Tuning a minibinder against shikimate kinase

The target was shikimate kinase from Kribbella, or possibly one domain of it: MSLVSALVLSGPPGVGKSMVGWRVFDRCTDLGQDPALVDLDLMGAAWPAPPDDPHQARLKATNLAAVWSNYRAAGSRRLIIAGVVEDEGERKLLEVATGGAVVICRLEAPDDELAQRILGRGREGGADVARLVARAVELSAQLAAHDVSDYSVGTGGRTIDEVADEVLARWDKP

The starting design was a 74-residue minibinder: GRRERRLRELREFLEIFKTLLDRAPPESVERIARLFQREMRDRAEEVGDDGQELLDEFDDALDEWRRRRRRRRR

In silico complex, binder last:
Amino acid sequence: MSLVSALVLSGPPGVGKSMVGWRVFDRCTDLGQDPALVDLDLMGAAWPAPPDDPHQARLKATNLAAVWSNYRAAGSRRLIIAGVVEDEGERKLLEVATGGAVVICRLEAPDDELAQRILGRGREGGADVARLVARAVELSAQLAAHDVSDYSVGTGGRTIDEVADEVLARWDKP
Amino acid sequence: GRRERRLRELREFLEIFKTLLDRAPPESVERIARLFQREMRDRAEEVGDDGQELLDEFDDALDEWRRRRRRRRR
């Protein structure tokens, strides 16, 4: 069992959780730290949606525990999780799933940059992209107002390398 | 049909933008408006006058928000 806390990259849609997560993963491989990366949205992507499990939080945690156990058996030592954490209950589910403390980094960007990134995904989404923009604006405000993160890193006007370097450095010294 | 679907999409863009007027910071609203206008304009070209009416409604909503913001700043 690893003694290193898992990193959780939280934040609204469009903020770059997955891109930053992969860049932190790359940094860890360069440093010989044997990382694994899990996207929580994929851990809950199932139909039908489970009843009595808001946001699929329990399903995501159950799947995360199983996936992390397999990654540990394969040799991974550090865990990077991309996914929104909205409250202390969700933090605790992730701590149970990973078997230890988590360090939550909230990624943030101005609302118009979130909108630009989401709308830049092309036109095939119809009004779905507009709904995602509205969700991103709302969630960004909620996460800032009810901040359960251990630290935050701004992504606006910065390169992905700059962001990932800060995320990683502060993960080691939360 | 296709025309009706496109008009529904335009209406949805408009209604969603109206919610953003109350939620996004004022400094972001103008930039978000330009992004939404671009998306809506591209789609409205395909549906003629009905699309233009929805673009006009968008402009009206933005103008009303601007007027409200100016009153508060005084």

Every structure and binding outcome here came from computer prediction, and none was measured.

1. L20→V with I32→F was predicted to make the binder far less potent than the starting design, our first reference. Binder L20, in the first helix, had rested against target A134 and V137, while I32, in the second, lay against target D111 and D112. The mutant could not be placed reliably on the target. Valine has less reach than leucine and phenylalanine needs more room than isoleucine, so either could have spoiled the fit.

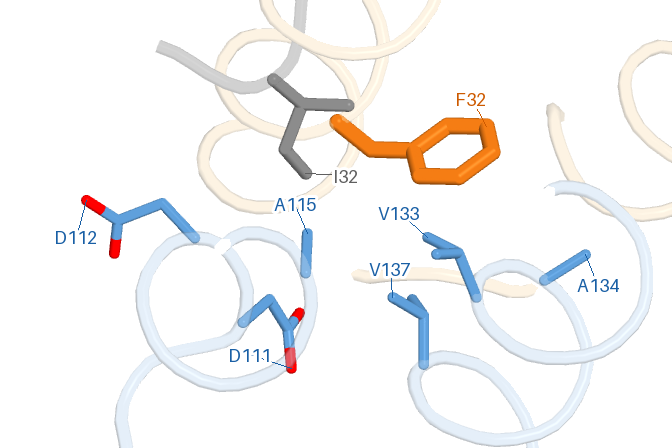
I32→F near target D111, D112 and V133, with the old side chain in gray, the new one in orange and target residues in blue. Throughout, dashed lines are the polar contacts of just the one model drawn; the description keeps to bonds found in a majority of the models.

2. My read on P25→G with S28→T was a probable large loss of affinity. The binder's loop residue P25 had touched target D111, and S28, early in the second helix, had hydrogen-bonded to target D112. No trustworthy complex emerged. Glycine may have made the loop floppy, or threonine's extra methyl group may have crowded the hydrogen bond.

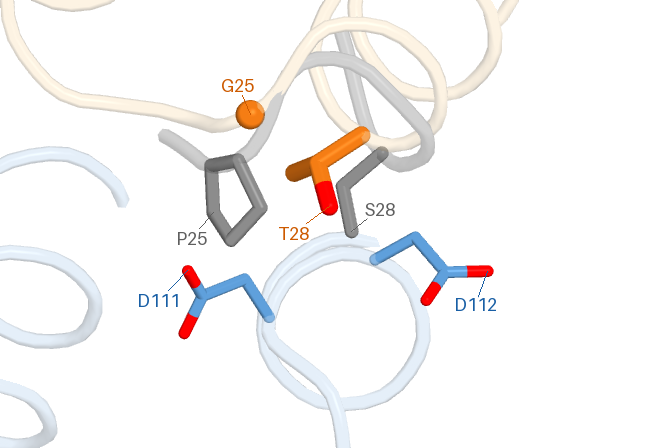
S28→T and P25→G beside target D111 and D112.

3. The mutant carrying A24→H and R31→K was predicted to bind worse than the reference. In the binder's loop, A24 had only grazed target D111 and V137, whereas histidine pressed against V137 and E138. On the second helix, lysine still touched target D112 but lacked arginine's salt bridge, and binder S28 moved its hydrogen bond from D112 to D111. The weakened grip on D112 plausibly outweighed the histidine's new contacts, and the mutant was dropped.

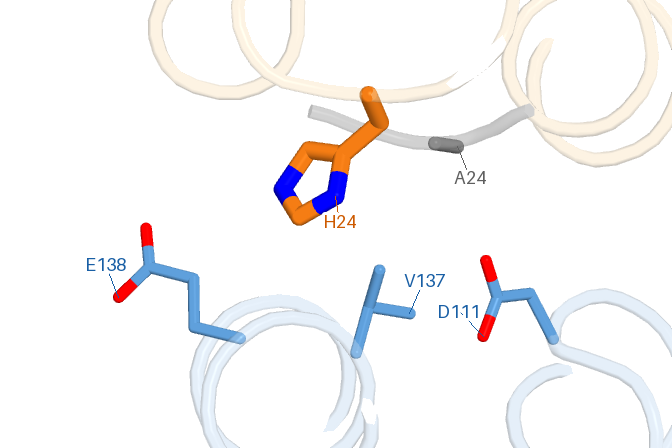
A24→H with target D111, V137 and E138.

4. For F13→Y with I32→A, the affinity forecast was a steep decline from the reference. Binder F13, in the first helix, had covered target G126, A127 and A130, a patch whose tiny side chains let a ring come close. The model found no convincing placement for the mutant. Tyrosine may have put a hydroxyl where it had no partner, and alanine may have left a gap beside target D111 and D112.

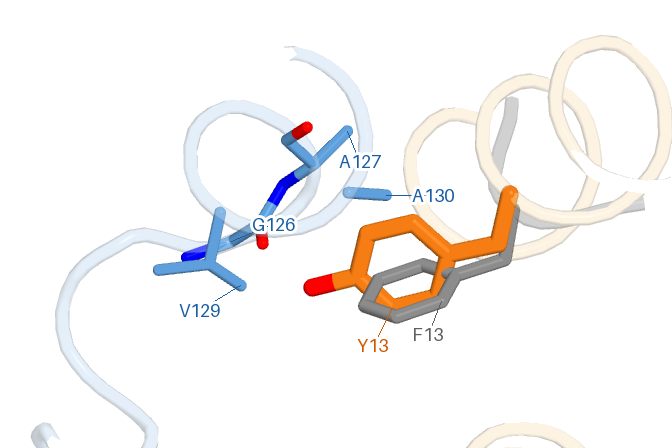
F13→Y laid onto the reference's pose, near target G126, A127, V129 and A130.

5. With A24→Y and D42→W in place, the binder's hold was expected to loosen greatly. Binder A24 had sat at the edge of target D111 and V137, and D42, on the second helix, had lain against target R123. The mutant's position was too uncertain to read contacts from. Both mutations added a bulky ring where there may have been little room, and one also removed a negative charge next to an arginine.

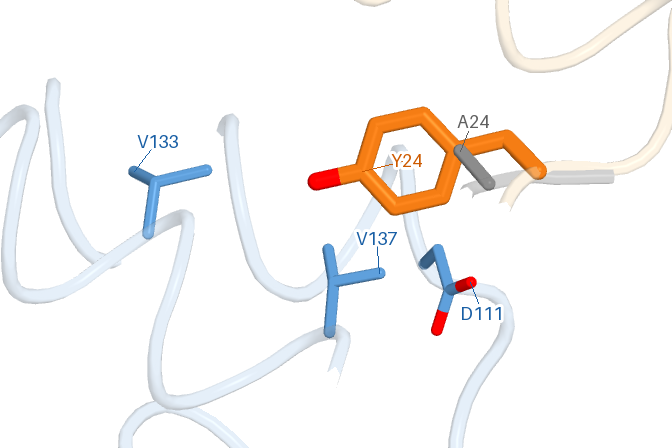
A24→Y laid onto the reference's pose, near target D111, V133 and V137.

6. F36→L with Q52→E was predicted to leave the binder much less potent. Binder F36, in the second helix, had filled a hydrophobic patch made of target L119, A130 and V133. Q52, in the third helix, had no lasting contact with the target. Again there was no dependable complex. A smaller side chain might have left the patch underfilled in this design, though an indirect effect of the new charge could not be excluded.

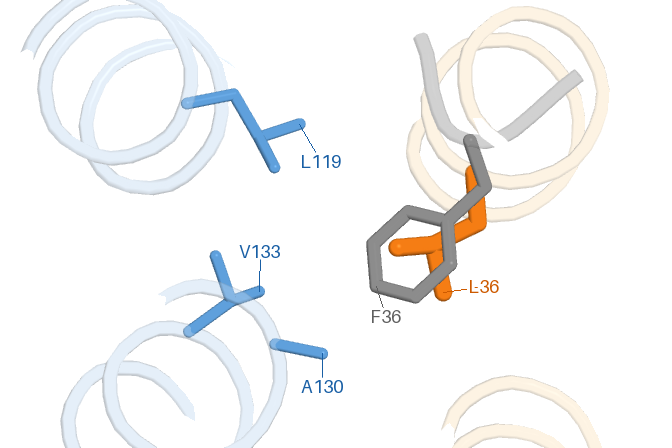
F36→L facing target L119, A130 and V133.

7. I read E12→Q with I16→T, both in the first helix, as a probable loss of affinity. Glutamine stayed against target A127 but, being neutral, gave up E12's salt bridge to target R131. Threonine touched target A130 and R131 as isoleucine had, with less nonpolar surface. The binder shifted: its R31 gained a salt bridge to target D111, while L20 left target A134 and V137 and S28 lost its hydrogen bond to D112. Those exchanges apparently did not cover the cost, and the starting design remained the reference.

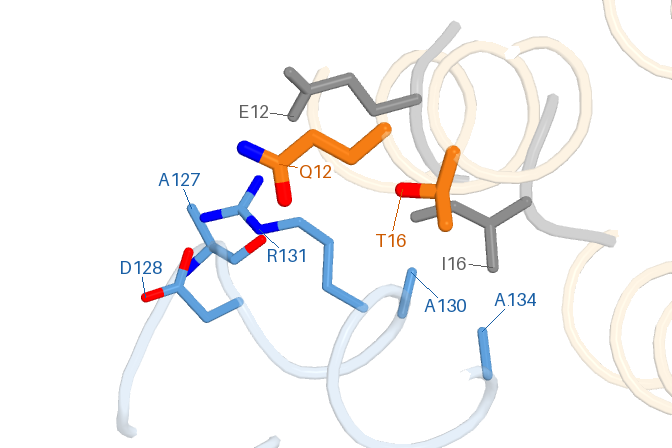
I16→T and E12→Q beside target A127, A130 and R131.

8. The F13→L and R43→E mutant was predicted to bind far worse. Binder R43, on the second helix, had sat near the like-charged target R123, so reversing its charge looked helpful on paper. Yet the mutant had no credible binding position. Leucine may have fitted target G126, A127 and A130 less well than F13 did, but the charge reversal was never tested alone and could also have been responsible.

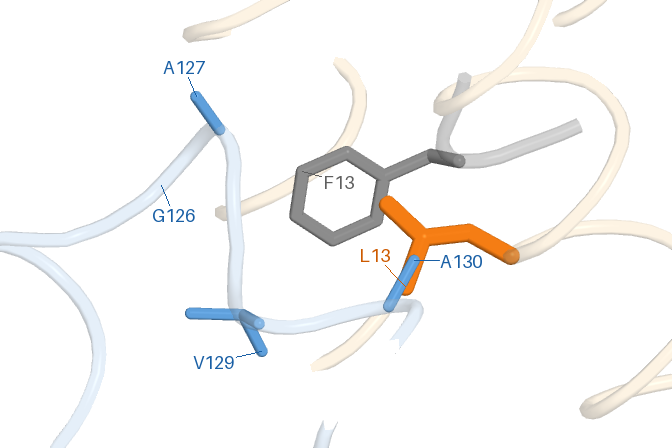
F13→L near target G126, A127, V129 and A130.

9. For L20→I with E39→Y, the forecast was an improvement in affinity. Binder E39, on the second helix, had touched only target L119. Tyrosine kept that contact, extended to V129 and G126, and hydrogen-bonded to the G126 backbone. Its nonpolar ring and polar tip seemed well matched to hydrophobic side chains bordering an exposed loop. Isoleucine at binder position 20 kept target A134 and exchanged V137 for V133, while F13 and I16 also gained contacts. The credit belonged to the pair, and this mutant became the reference.

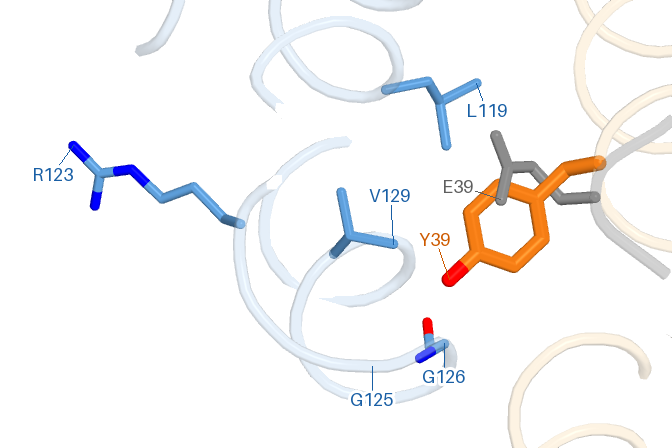
E39→Y among target L119, G126 and V129.

10. Given P25→E and E57→Q, the binder's hold was expected to tighten. Proline in the binder's loop had simply rested on target D111. Glutamate added hydrogen bonding to D111 involving the backbones of both residues, despite bringing like charges together. Unlike proline, it has a backbone NH to donate, which may explain the gain. Binder S28 also picked up a hydrogen bond to the target's D112 backbone, although F13 lost touch with L119 and V129. Position 57, in the third helix, stayed clear of the target, so any contribution was indirect. Both mutations passed into the new reference.

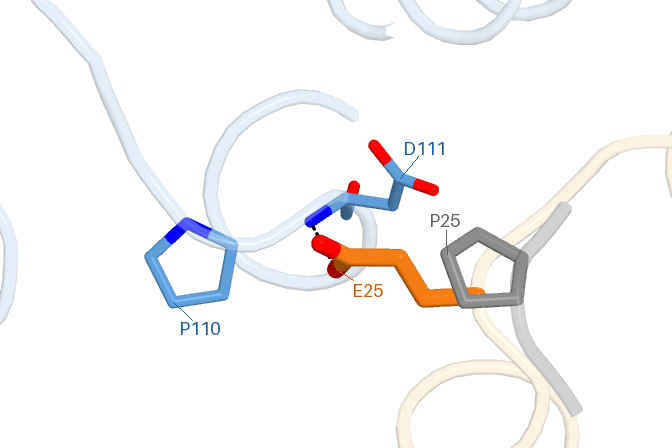
P25→E next to target P110 and D111.

11. F36→L with Y39→K was predicted to leave the binder about as potent as the reference. Leucine kept target L119 and A130 but no longer reached V133. Lysine gave up tyrosine's contacts with target G126 and V129, instead lying along L119 and hydrogen-bonding to its backbone. Binder R31 gained a hydrogen bond to target Q116. The new interactions may have offset the lost ones, and unlike in mutant 6, leucine at 36 was tolerated here. The reference was unchanged.

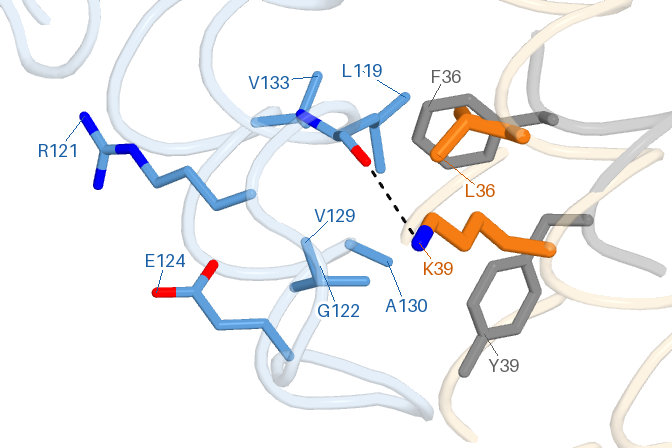
Y39→K and F36→L near target L119, V129, A130 and V133.

12. My read on F13→I with I16→F was probably no real difference in affinity. The mutations effectively moved a ring one turn along the binder's first helix. I13 touched target A127 and A130 but not G126, while F16 kept A130 and R131 and exchanged A127 for A134. Binder E12 lost its salt bridge to R131, and R23 drew against target E138. Similar hydrophobic coverage may explain the tie, which showed that position 13 did not always need a ring. Neither mutation was kept.

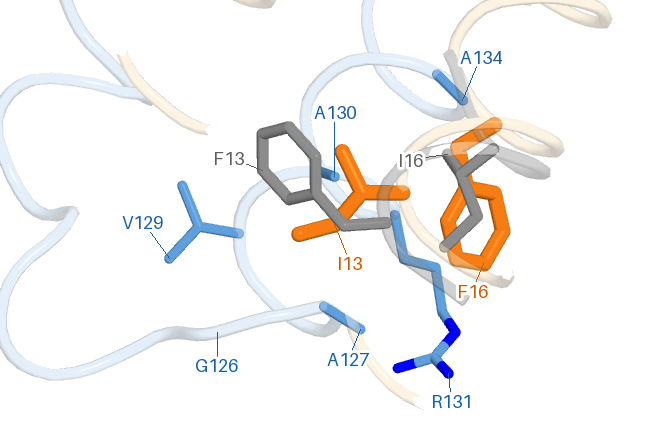
I16→F and F13→I along target A127, A130, R131 and A134.

13. The mutant with E9→R and E25→D was predicted to bind worse. Binder E9, in the first helix, had brushed target G125, G126 and A127, and arginine brushed only A127. In the binder's loop, aspartate kept a hydrogen bond from its own backbone to target D111, but lost the bond to D111's backbone and the close fit against that residue. The shorter side chain seemed the likelier cause, though the two mutations were not separated.

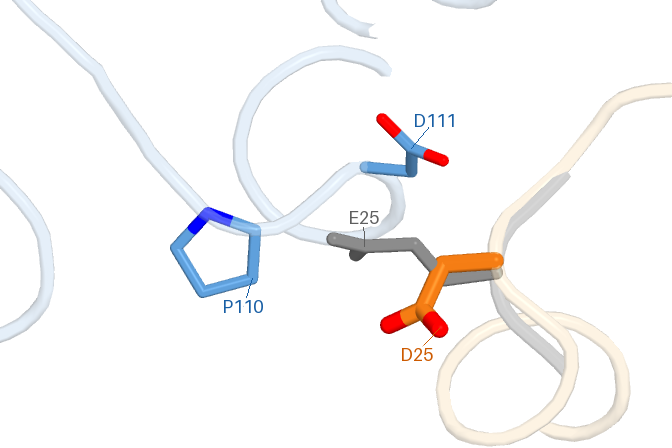
E25→D next to target P110 and D111.

14. For E9→D with A24→R, the forecast was a sharp decline in affinity. Locally, both looked attractive. Binder D9 settled against target G125 and G126 and hydrogen-bonded to the backbone of G126 and A127, while R24 touched target V137 and formed a salt bridge with D111. However, binder E25 lost its hydrogen bonding to D111, and I20 left target V133. Arginine may have disturbed the loop's fit, consistent with the poor predictions whenever position 24 was enlarged. The reference stood.

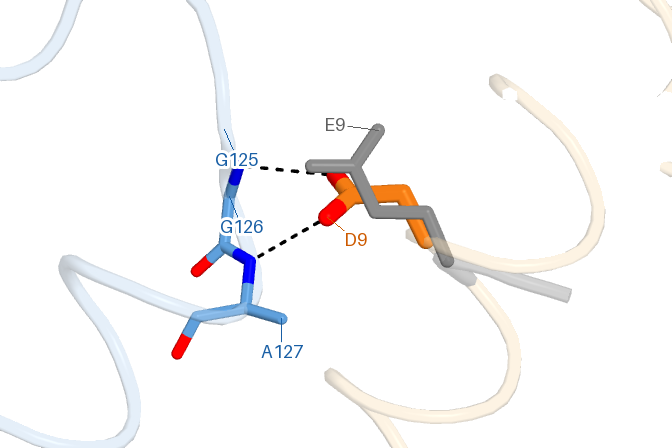
E9→D beside target G125, G126 and A127.

15. With E9→D and F17→Y present, the binder's hold was expected to tighten. Where E9 had only skimmed the target, aspartate nestled against G126 and A127 and hydrogen-bonded to the A127 backbone. A short acidic side chain plausibly suits the exposed backbone NH groups where a target loop enters a helix. Binder position 17, in the first helix, had no stable target contact before or after, so its role was unclear. Binder Y39 regained target L119 as L35 lost it. This mutant became the reference, and the contrast with mutant 14 cast further suspicion on A24→R.

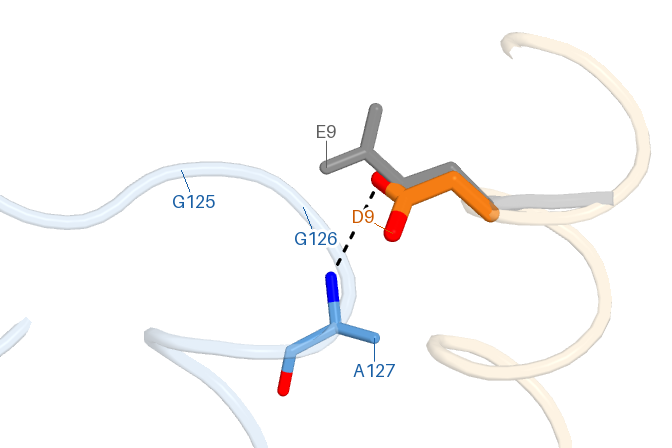
E9→D with target G125, G126 and A127.

16. F36→W with Y39→A was predicted to make the binder less potent. Tryptophan touched the same target residues as phenylalanine: L119, A130 and V133. Alanine hardly reached L119 and lost tyrosine's contacts with V129 and G126, including the hydrogen bond. Binder R43 found hydrogen bonds to the target backbone at R123 and G125, but D9 lost its bond to A127, and F13 and I16 also lost contacts. The gap at position 39 seemed the likelier cause, and neither mutation was kept.

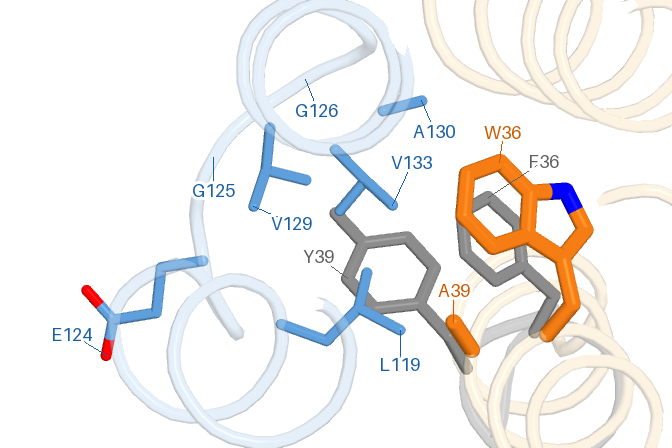
F36→W and Y39→A near target L119, G126, V129, A130 and V133.

The best design overall was mutant 15, carrying E9→D, F17→Y, L20→I, P25→E, E39→Y and E57→Q. It had a confidently modelled interface and was predicted to bind far better than the starting design.

Its sequence was: GRRERRLRDLREFLEIYKTILDRAEPESVERIARLFQRYMRDRAEEVGDDGQELLDQFDDALDEWRRRRRRRRR

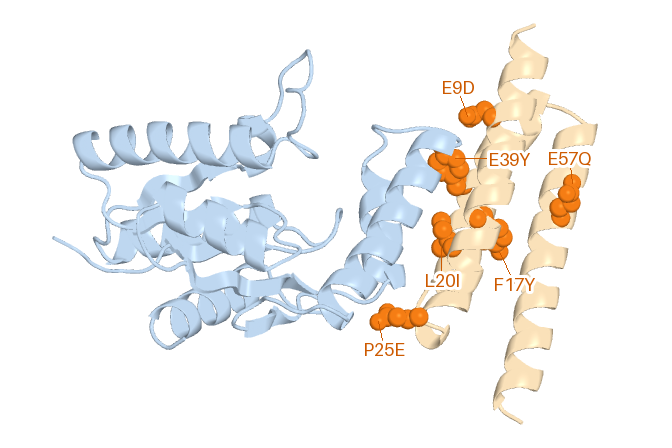
The final complex, with the target in pale blue, the binder in pale orange and side chains that differ from the start as orange spheres.

For this target, the predictions favored a hydrophobic center, with binder F13, I16, I20, L35 and F36 covering target A115, L119, A127, V129, A130, V133 and A134. Some exchanges of hydrophobic side chains at 13, 16 and 36 were tolerated, depending on their neighbors. Binder position 39 did best with a long side chain able to lie against target L119 and hydrogen-bond to nearby backbone, such as tyrosine or, alongside L36, lysine.

At the edges, the predictions favored polar anchors: binder D9 against the target's A127 backbone, E25 at target D111, and S28 and R31 at target D112, with I32 lying against both aspartates. Salt bridges from binder E12 to target R131 and from R23 to E138 completed the rim. They argued against enlarging binder A24, replacing I32 with alanine or phenylalanine, putting threonine at 16, shortening E25 or cutting Y39 to alanine. Every mutation came paired with another, so each of these preferences remains an inference.